# Reading a minibinder's interface with UDP-3-O-acyl-N-acetylglucosamine deacetylase

A phenylalanine on one of the target's loops offers a binder two things at once: a ring to lean against and a backbone available for hydrogen bonds. It belongs to UDP-3-O-acyl-N-acetylglucosamine deacetylase (LpxC), an enzyme of bacterial lipid A synthesis.

Target sequence: MIKQRTLKRIVQATGVGLHTGKKVTLTLRPAPANTGVIYRRTDLNPPVDFPADAKSVRDTMLCTCLVNEHDVRISTVEHLNAALAGLGIDNIVIEVNAPEIPIMDGSAAPFVYLLLDAGIDELNCAKKFVRIKETVRVEDGDKWAEFKPYNGFSLDFTIDFNHPAIDSSNQRYAMNFSADAFMRQISRARTFGFMRDIEYLQSRGLCLGGSFDCAIVVDDYRVLNEDGLRFEDEFVRHKMLDAIGDLFMCGHNIIGAFTAYKSGHALNNKLLQAVLAKQEAWEYVTFQDDAELPLAFKAPSAVLA

Starting minibinder, 76 residues: GKLIVDLKNMSREELIELLDYILDNYPLNEDSGFDISQSIRFFRPEIEDDYSDDDMRDLLIFLMDFDDIDYEIINQ

Here is the predicted structure of the unmutated complex.
Amino acid sequence: MIKQRTLKRIVQATGVGLHTGKKVTLTLRPAPANTGVIYRRTDLNPPVDFPADAKSVRDTMLCTCLVNEHDVRISTVEHLNAALAGLGIDNIVIEVNAPEIPIMDGSAAPFVYLLLDAGIDELNCAKKFVRIKETVRVEDGDKWAEFKPYNGFSLDFTIDFNHPAIDSSNQRYAMNFSADAFMRQISRARTFGFMRDIEYLQSRGLCLGGSFDCAIVVDDYRVLNEDGLRFEDEFVRHKMLDAIGDLFMCGHNIIGAFTAYKSGHALNNKLLQAVLAKQEAWEYVTFQDDAELPLAFKAPSAVLA
Amino acid sequence: GKLIVDLKNMSREELIELLDYILDNYPLNEDSGFDISQSIRFFRPEIEDDYSDDDMRDLLIFLMDFDDIDYEIINQ
């Protein structure tokens, strides 16, 4: 039986809130089978929970935040959610003492390290996957995203960034997902922003945590970060990282082929909701034997020994 | 369509309505990790309470300068 996953132990980290610029304490807790992913604001009294499931996402999903029925929000969830998807963590409670998850370096890599430090525990309950059974496609102008049936998880993402620092050959990335591939190829890819935007917003008391430490920073011509890019194609890799996180908002790893052109958080979420609303397009599946499990979701054999 | 605005003569309420209109109708660098619209929405109460009318006008000009907003300021 392929089992649901949680953490072995509680772990804690601190970071900077992108919006507030303030110190944020993040605590990750093990959770029982069938808990799912729960974000919790502990700065409120009583604390407020934000379950990451399909219903919680439907009406108020800004892909970077979760909103409850009282318009209470938790922001900047996308990169942590991508790390959870990458490691296949089904059950976890994520506590923060602020209205936002810390931005860290603007990638998923710090969260991957934190989850690995916590350790991964298996629960005596079958892990559910969402299997795509039919092609589903969504569009917004010339932008589109789709799922197709596929015995694995593949992603193919194209951007169209008109910027001198982004060569035309670095605007598409495709991969067959695995935890190892995610960690090595995707998790370190940072978000990006323009220096002009950061400077202006900060002069107005906004985006106070924005810095070279939390993003690729560009001007009109070049990357300004002293050490440059982590990958030649870091921009499209980060868009794929975001898509992995956005798709995991359903609370399950997905078996299917994802293809996107100029997509972003909103269109990725629109695709996810379109899939889930069309009951014939998907199904829950479990696996009794590792031999039946798609390669995408097998544990890395060499790292865990 | 071109957005025509009379920033100098707009009341505070009209400036706030214009802000909401821009945030709701324009993508505002949606590909950036510094999502301007979410940053403004995160701090919306503080903007309404603490910005002067001139601070609000400066913010609105900044937002309208993105490539996907075609605008003209009249009666300057």

Every structure and binding outcome here is a computed prediction, not a measurement.

The binder meets the target mainly through a loop around positions 29 to 35, helix 2 and helix 3. Each trial mutates the reference, meaning the best design so far. Because mutations arrive in groups, explanations involving a single one are inferences.

## The binder's loop and its flanking contacts

Trial 1, E30W/S39A, gives a large predicted loss. In the starting design, the binder's loop residue E30 forms a salt bridge with target K143, and S39 on helix 2 hydrogen bonds to the backbone of target C207. Tryptophan has no charge and alanine no hydroxyl, so neither preserves those bonds. The variant cannot be placed reliably on the target, leaving its new contacts unknown.

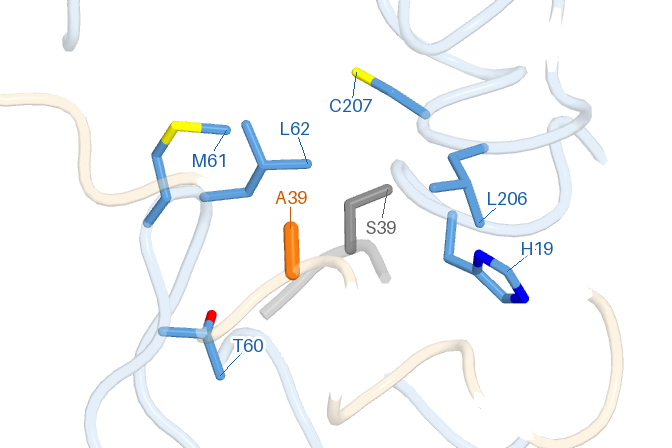
Binder S39A near target H19, L206 and C207, with the old side chain gray, the new one orange and target residues blue. Each close-up shows one of several predicted models, with close polar atoms joined by dashes; the text counts only contacts that most of the models share.

In trial 2, Y51H/F66M, predicted binding is weaker. Binder Y51, in the loop after helix 2, hydrogen bonds to the backbone of target R204, while F66 on helix 3 rests against target D197. Histidine may be too short for that bond, and methionine lacks the flat ring, though the model is too uncertain to confirm either idea.

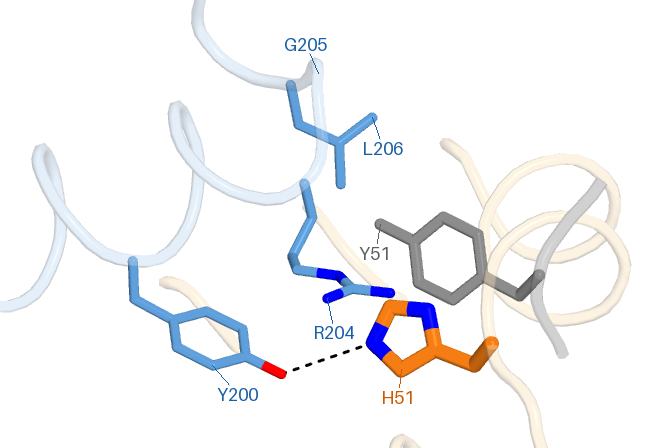
Binder Y51H beside target Y200, R204, G205 and L206.

Trial 3, N29D/E30D/Q38R/I47L, is predicted to be very harmful. The binder's N29 hydrogen bonds to target D197, so an aspartate could turn attraction into repulsion. E30D shortens the reach toward target K143, Q38R replaces the hydrogen bond partner of target T64, and I47L alters a glancing contact with target L206. No dependable arrangement emerges to separate these effects.

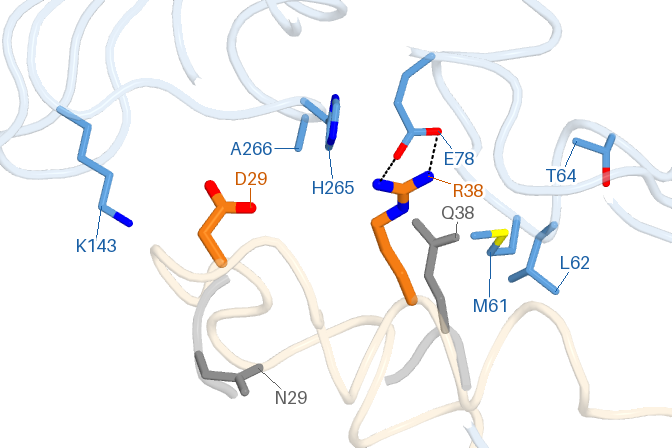
Binder Q38R and N29D with target L62, T64, K143 and H265.

## The hydrophobic pocket and its surroundings

With F34Y/D58N in trial 4, predicted affinity falls sharply. Binder F34 sits in a largely hydrophobic pocket that includes target L18, F192, I198, C207 and A215, whereas D58 on helix 3 only grazes target Y200 and R204. Burying a tyrosine hydroxyl without a partner could be costly, but the variant's position is unresolved.

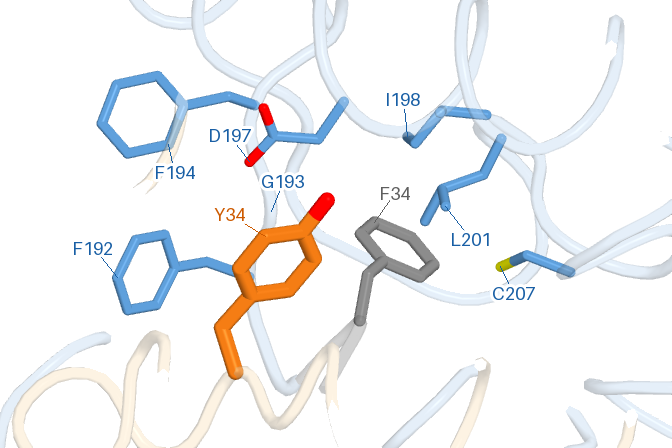
Binder F34Y, laid onto the reference pose, among target F192, I198 and C207.

Trial 5, I36M/D55Q/D58A/L59K, yields a much poorer predicted binder. Binder I36 lies against target L201, while D55, D58 and L59 skim the target's Y200/R204 patch. Removing two acids and adding a lysine makes helix 3 more positive near an arginine, a plausible penalty, although there is no trustworthy complex to inspect.

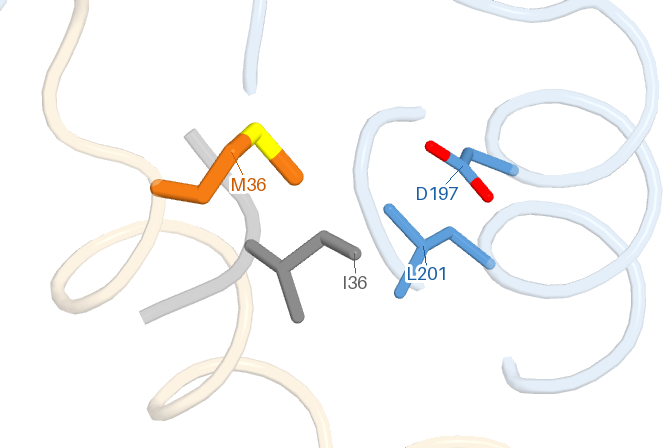
Binder I36M, laid onto the reference pose, beside target D197 and L201.

Trial 6, E30H/I47L, brings a predicted loss. Histidine, usually neutral, is a poor substitute in the salt bridge to target K143, while leucine is a conservative change at the edge of target L206. The lost charge seems the likelier cause, but the new contacts cannot be assigned.

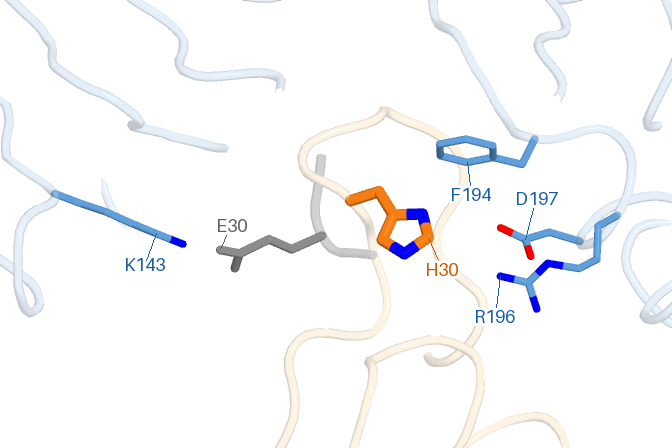
Binder E30H, laid onto the reference pose, near target K143, R196 and D197.

For F34V/I36P/L59H/F62L in trial 7, predicted binding is far weaker. Valine shrinks the binder's pocket residue, and leucine removes the ring that meets target Y200, next to the lightly engaged position 59. Proline replaces the side chain touching target L201 and may distort the start of helix 2. The model settles on no clear binding mode.

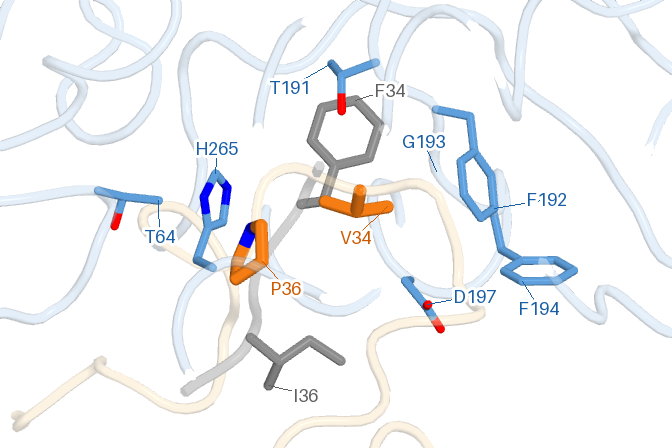
Binder F34V and I36P, laid onto the reference pose, near target T64, F192 and G193.

Trial 8, F34K/L59K, is predicted to be strongly harmful. Lysines replace both the binder's pocket ring and the leucine bordering target Y200. The complex is again uncertain, but stripping water from a charge to bury it among nonpolar residues is generally expensive. The starting design is still the reference.

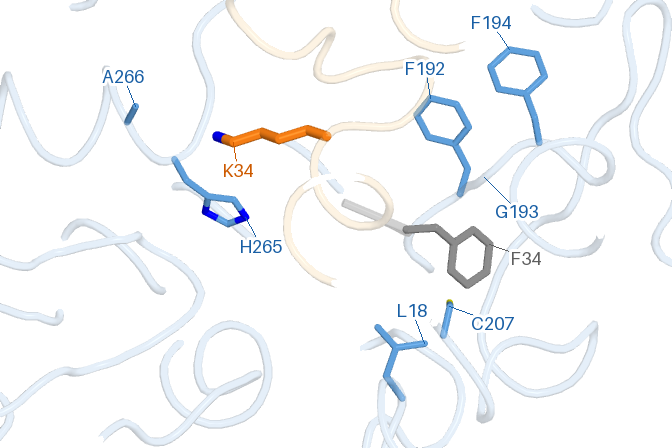
Binder F34K, laid onto the reference pose, among target L18, F192 and C207.

## Helix 2 and the surface around target H19

Trial 9, S39V/F43H, gives a large predicted gain. Binder V39 trades serine's backbone hydrogen bond for packing against target H19, L201 and C207. H43 keeps the old ring's contacts with target H19 and L206 and adds hydrogen bonds to the backbones of H19 and C207. A nonpolar side chain beside a polar ring appears to suit this surface, even though binder F34 loses its packing against target F192, and I36 against target L201. Both mutations enter the reference.

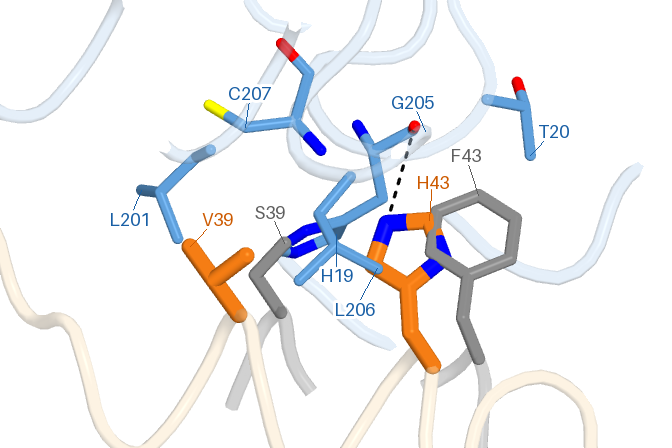
Binder F43H and S39V against target H19, L201, L206 and C207.

In trial 10, Q38M/H43R/L59F/F62M, predicted affinity falls steeply. A long, charged arginine probably cannot reproduce the compact fit of binder H43. On helix 3, F62M removes a ring from target D197 and Y200, and L59F adds bulk where the binder's backbone bonds to Y200. Binder Q38 is only loosely engaged in this reference. Where the new side chains land is unclear.

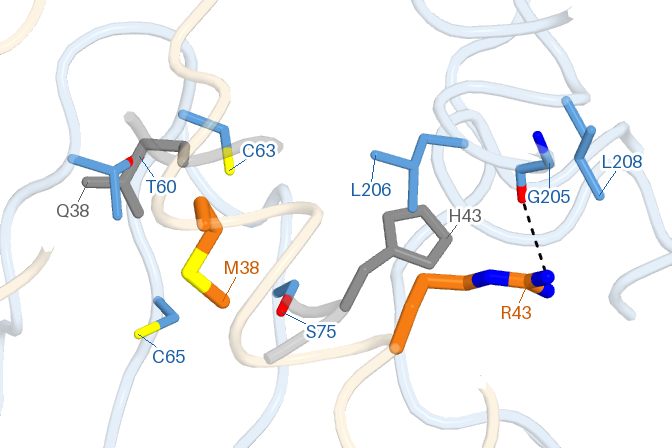
Binder H43R and Q38M with target C63, C65, S75 and L206.

Trial 11, E30V/S32M/V39M/D58R, makes a much poorer predicted binder. Yet its loop gains contacts: M32 spreads across target F161 and F192 to F194, where serine made little contact, and the backbone of V30 bonds to target K239. Binder M39, however, loses valine's contact with target L201, while R58 gives up a side-chain hydrogen bond to target Y200 and approaches the positive R204. That repulsion may help outweigh the added packing.

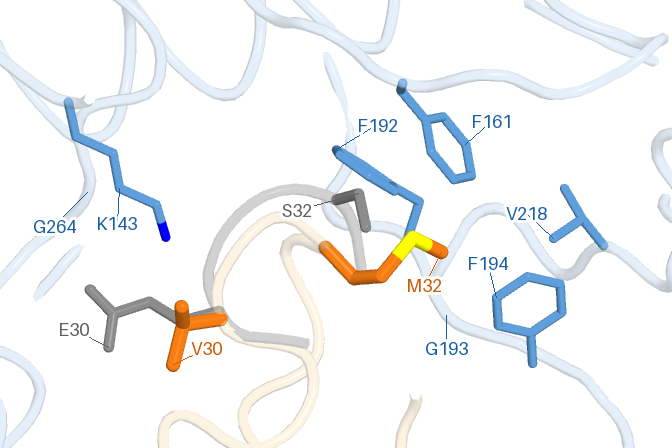
Binder S32M and E30V near target K143, F161, F192 and F194.

## The loop and the polar edges of the site

With E30D/D31Q/F34I/Q38E in trial 12, predicted binding is stronger. Binder position 31 exchanges the reference's salt bridge to target K143 for packing against target D160 and K262 and a hydrogen bond to the D160 backbone. E38 turns a loose approach into contact with target C65 and a hydrogen bond to S75. Binder N29 now bonds to the backbone of target K262, and binder D35 engages target T64 and H265.

These additions may offset the apparent costs: the smaller I34 keeps only target G193 as a packing partner, D30 sits near the like-charged target D197, and V39 loses target L201 and C207. All four mutations are carried forward.

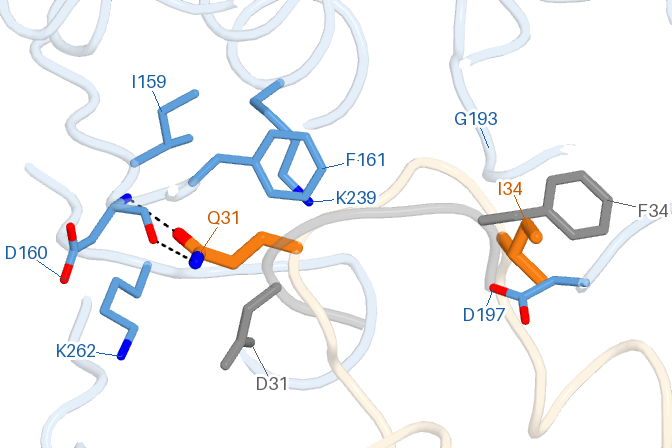
Binder F34I and D31Q with target D160, F161, G193 and K262.

Trial 13, N29W/E38H/R41W/Y51Q, produces a large predicted loss. Binder H38 and Q51 retain the hydrogen bonds to target S75 and R204. W29 touches target A266 instead of bonding to K262, and position 41 moves from target L62 to C65 and R73. Binder D35 also loses target T64 and H265, so the bulky rings may displace polar contacts worth more than the packing that binder I34 and V39 gain.

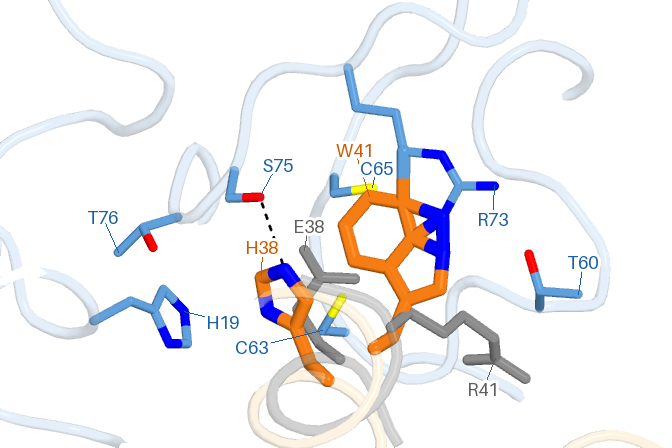
Binder E38H and R41W beside target C63, C65, R73 and S75.

In trial 14, S32K/I34W, predicted affinity falls. Binder W34 fills the pocket far more extensively than isoleucine, reaching target L18, I198 and A215. Meanwhile K32 only brushes target F192, where serine sat snugly, and binder N29 and Q31 lose their bond to target K262 and packing against D160, respectively. Filling the pocket may come at the expense of the surrounding loop.

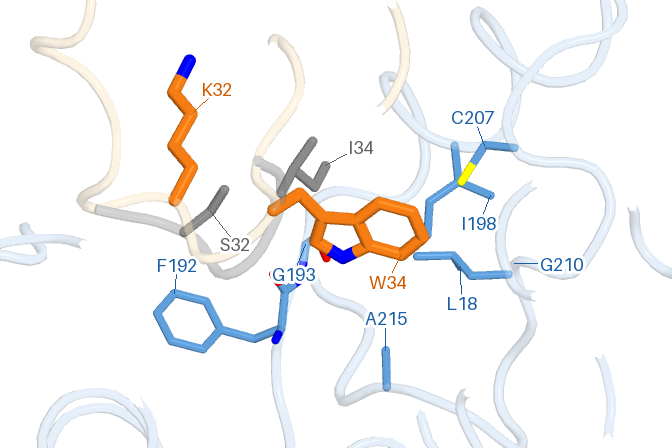
Binder I34W and S32K with target L18, F192, I198 and A215.

## Helical aromatics and the loop's ends

Trial 15, P27H/F62Y, is predicted to be harmless, with binding about unchanged. Binder H27 adds a hydrogen bond to proline's contact with target D140. Y62 stays against target Y200 and bonds to D197, giving up packing against D197 and L201. Elsewhere, the loop gains bonds to target K143 and K239 but loses those to K262 and T64. The exchanges seem to cancel, and the reference is kept.

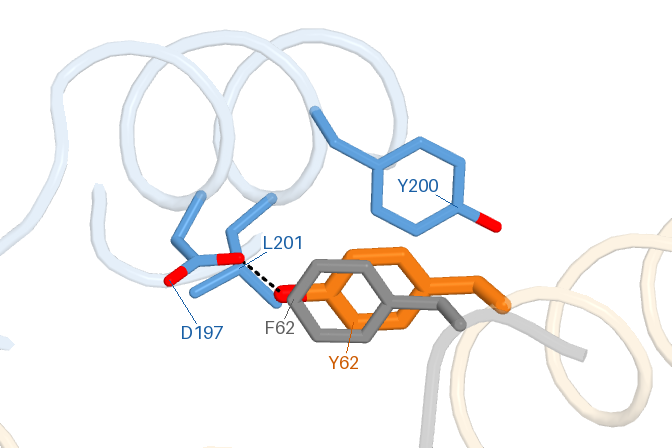
Binder F62Y beside target D197, Y200 and L201.

Trial 16, N29S/I34V/F42S/D58G, leaves predicted binding far weaker. Every mutation shortens a binder side chain. F42 spans target H19, T20, S75, P99 and E100, a surface serine cannot cover. Glycine removes the salt bridge from D58 to target R204 and may loosen helix 3, while S29 and V34 trim residues touching target K262 and G193. No reliable structure shows which loss matters most.

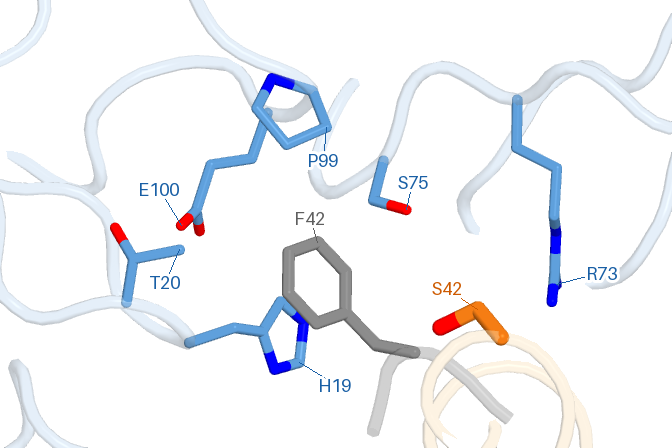
Binder F42S, laid onto the reference pose, near target H19, T20, P99 and E100.

Trial 17, D30W/D35Y, is predicted to be very harmful. Replacing binder D30 removes an unfavorable charge near target D197, but replacing D35 disturbs a hydrogen bond to target T64 and packing against H265. Two large rings may overcrowd the loop, although their placement remains uncertain.

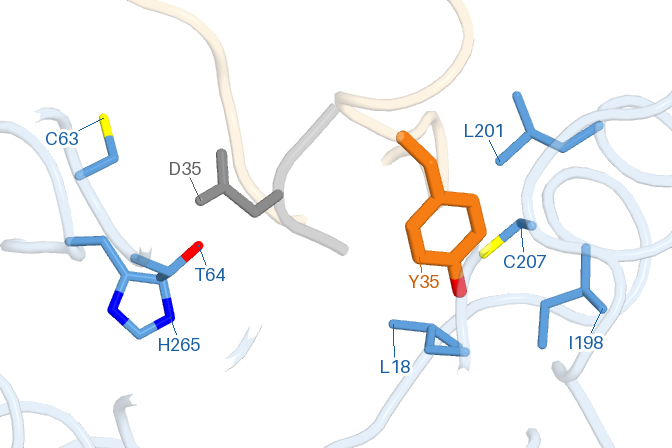
Binder D35Y, laid onto the reference pose, near target C63, T64 and H265.

## The whole interface

The best design comes from trial 12 and carries E30D/D31Q/F34I/Q38E/S39V/F43H. Its predicted binding is far stronger than that of the starting design, and its interface is modelled with confidence.

Final sequence: GKLIVDLKNMSREELIELLDYILDNYPLNDQSGIDISEVIRFHRPEIEDDYSDDDMRDLLIFLMDFDDIDYEIINQ

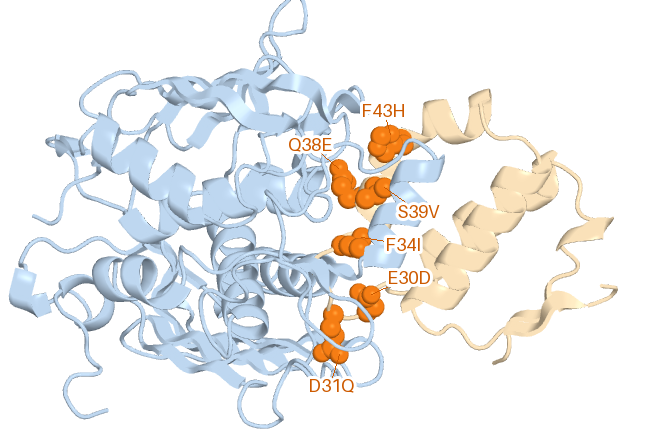
The final complex, with the target pale blue, the binder pale orange and side chains that differ from the start as orange spheres.

On binder helix 2, the predictions favor a compact nonpolar residue at 39 together with a histidine at 43 that both packs and bonds to target backbone. Beside them, the best design has a broad ring at 42 and a glutamate at 38 that bonds to target S75.

In the binder's loop, they favor modest polar side chains at 29, 31 and 35, reaching target K262, D160 and T64, while the G33 backbone pairs with that of target F192. Position 34 appears to suit a hydrophobic residue such as isoleucine or phenylalanine, with no evident need to fill the whole pocket. Facing the target's D197 to R204 stretch, the favored binder keeps tyrosine at 51, aromatic rings at 62 and 66, and acids at 55 and 58 that pair with R204.

The predictions argue against positive charge near target R204, a charge or hydroxyl in the hydrophobic pocket, bulky rings at binder positions 29, 30 and 35, and shrinking F42. Each preference comes from mutations tested in combination, so the evidence is firmer for the groups than for any one residue.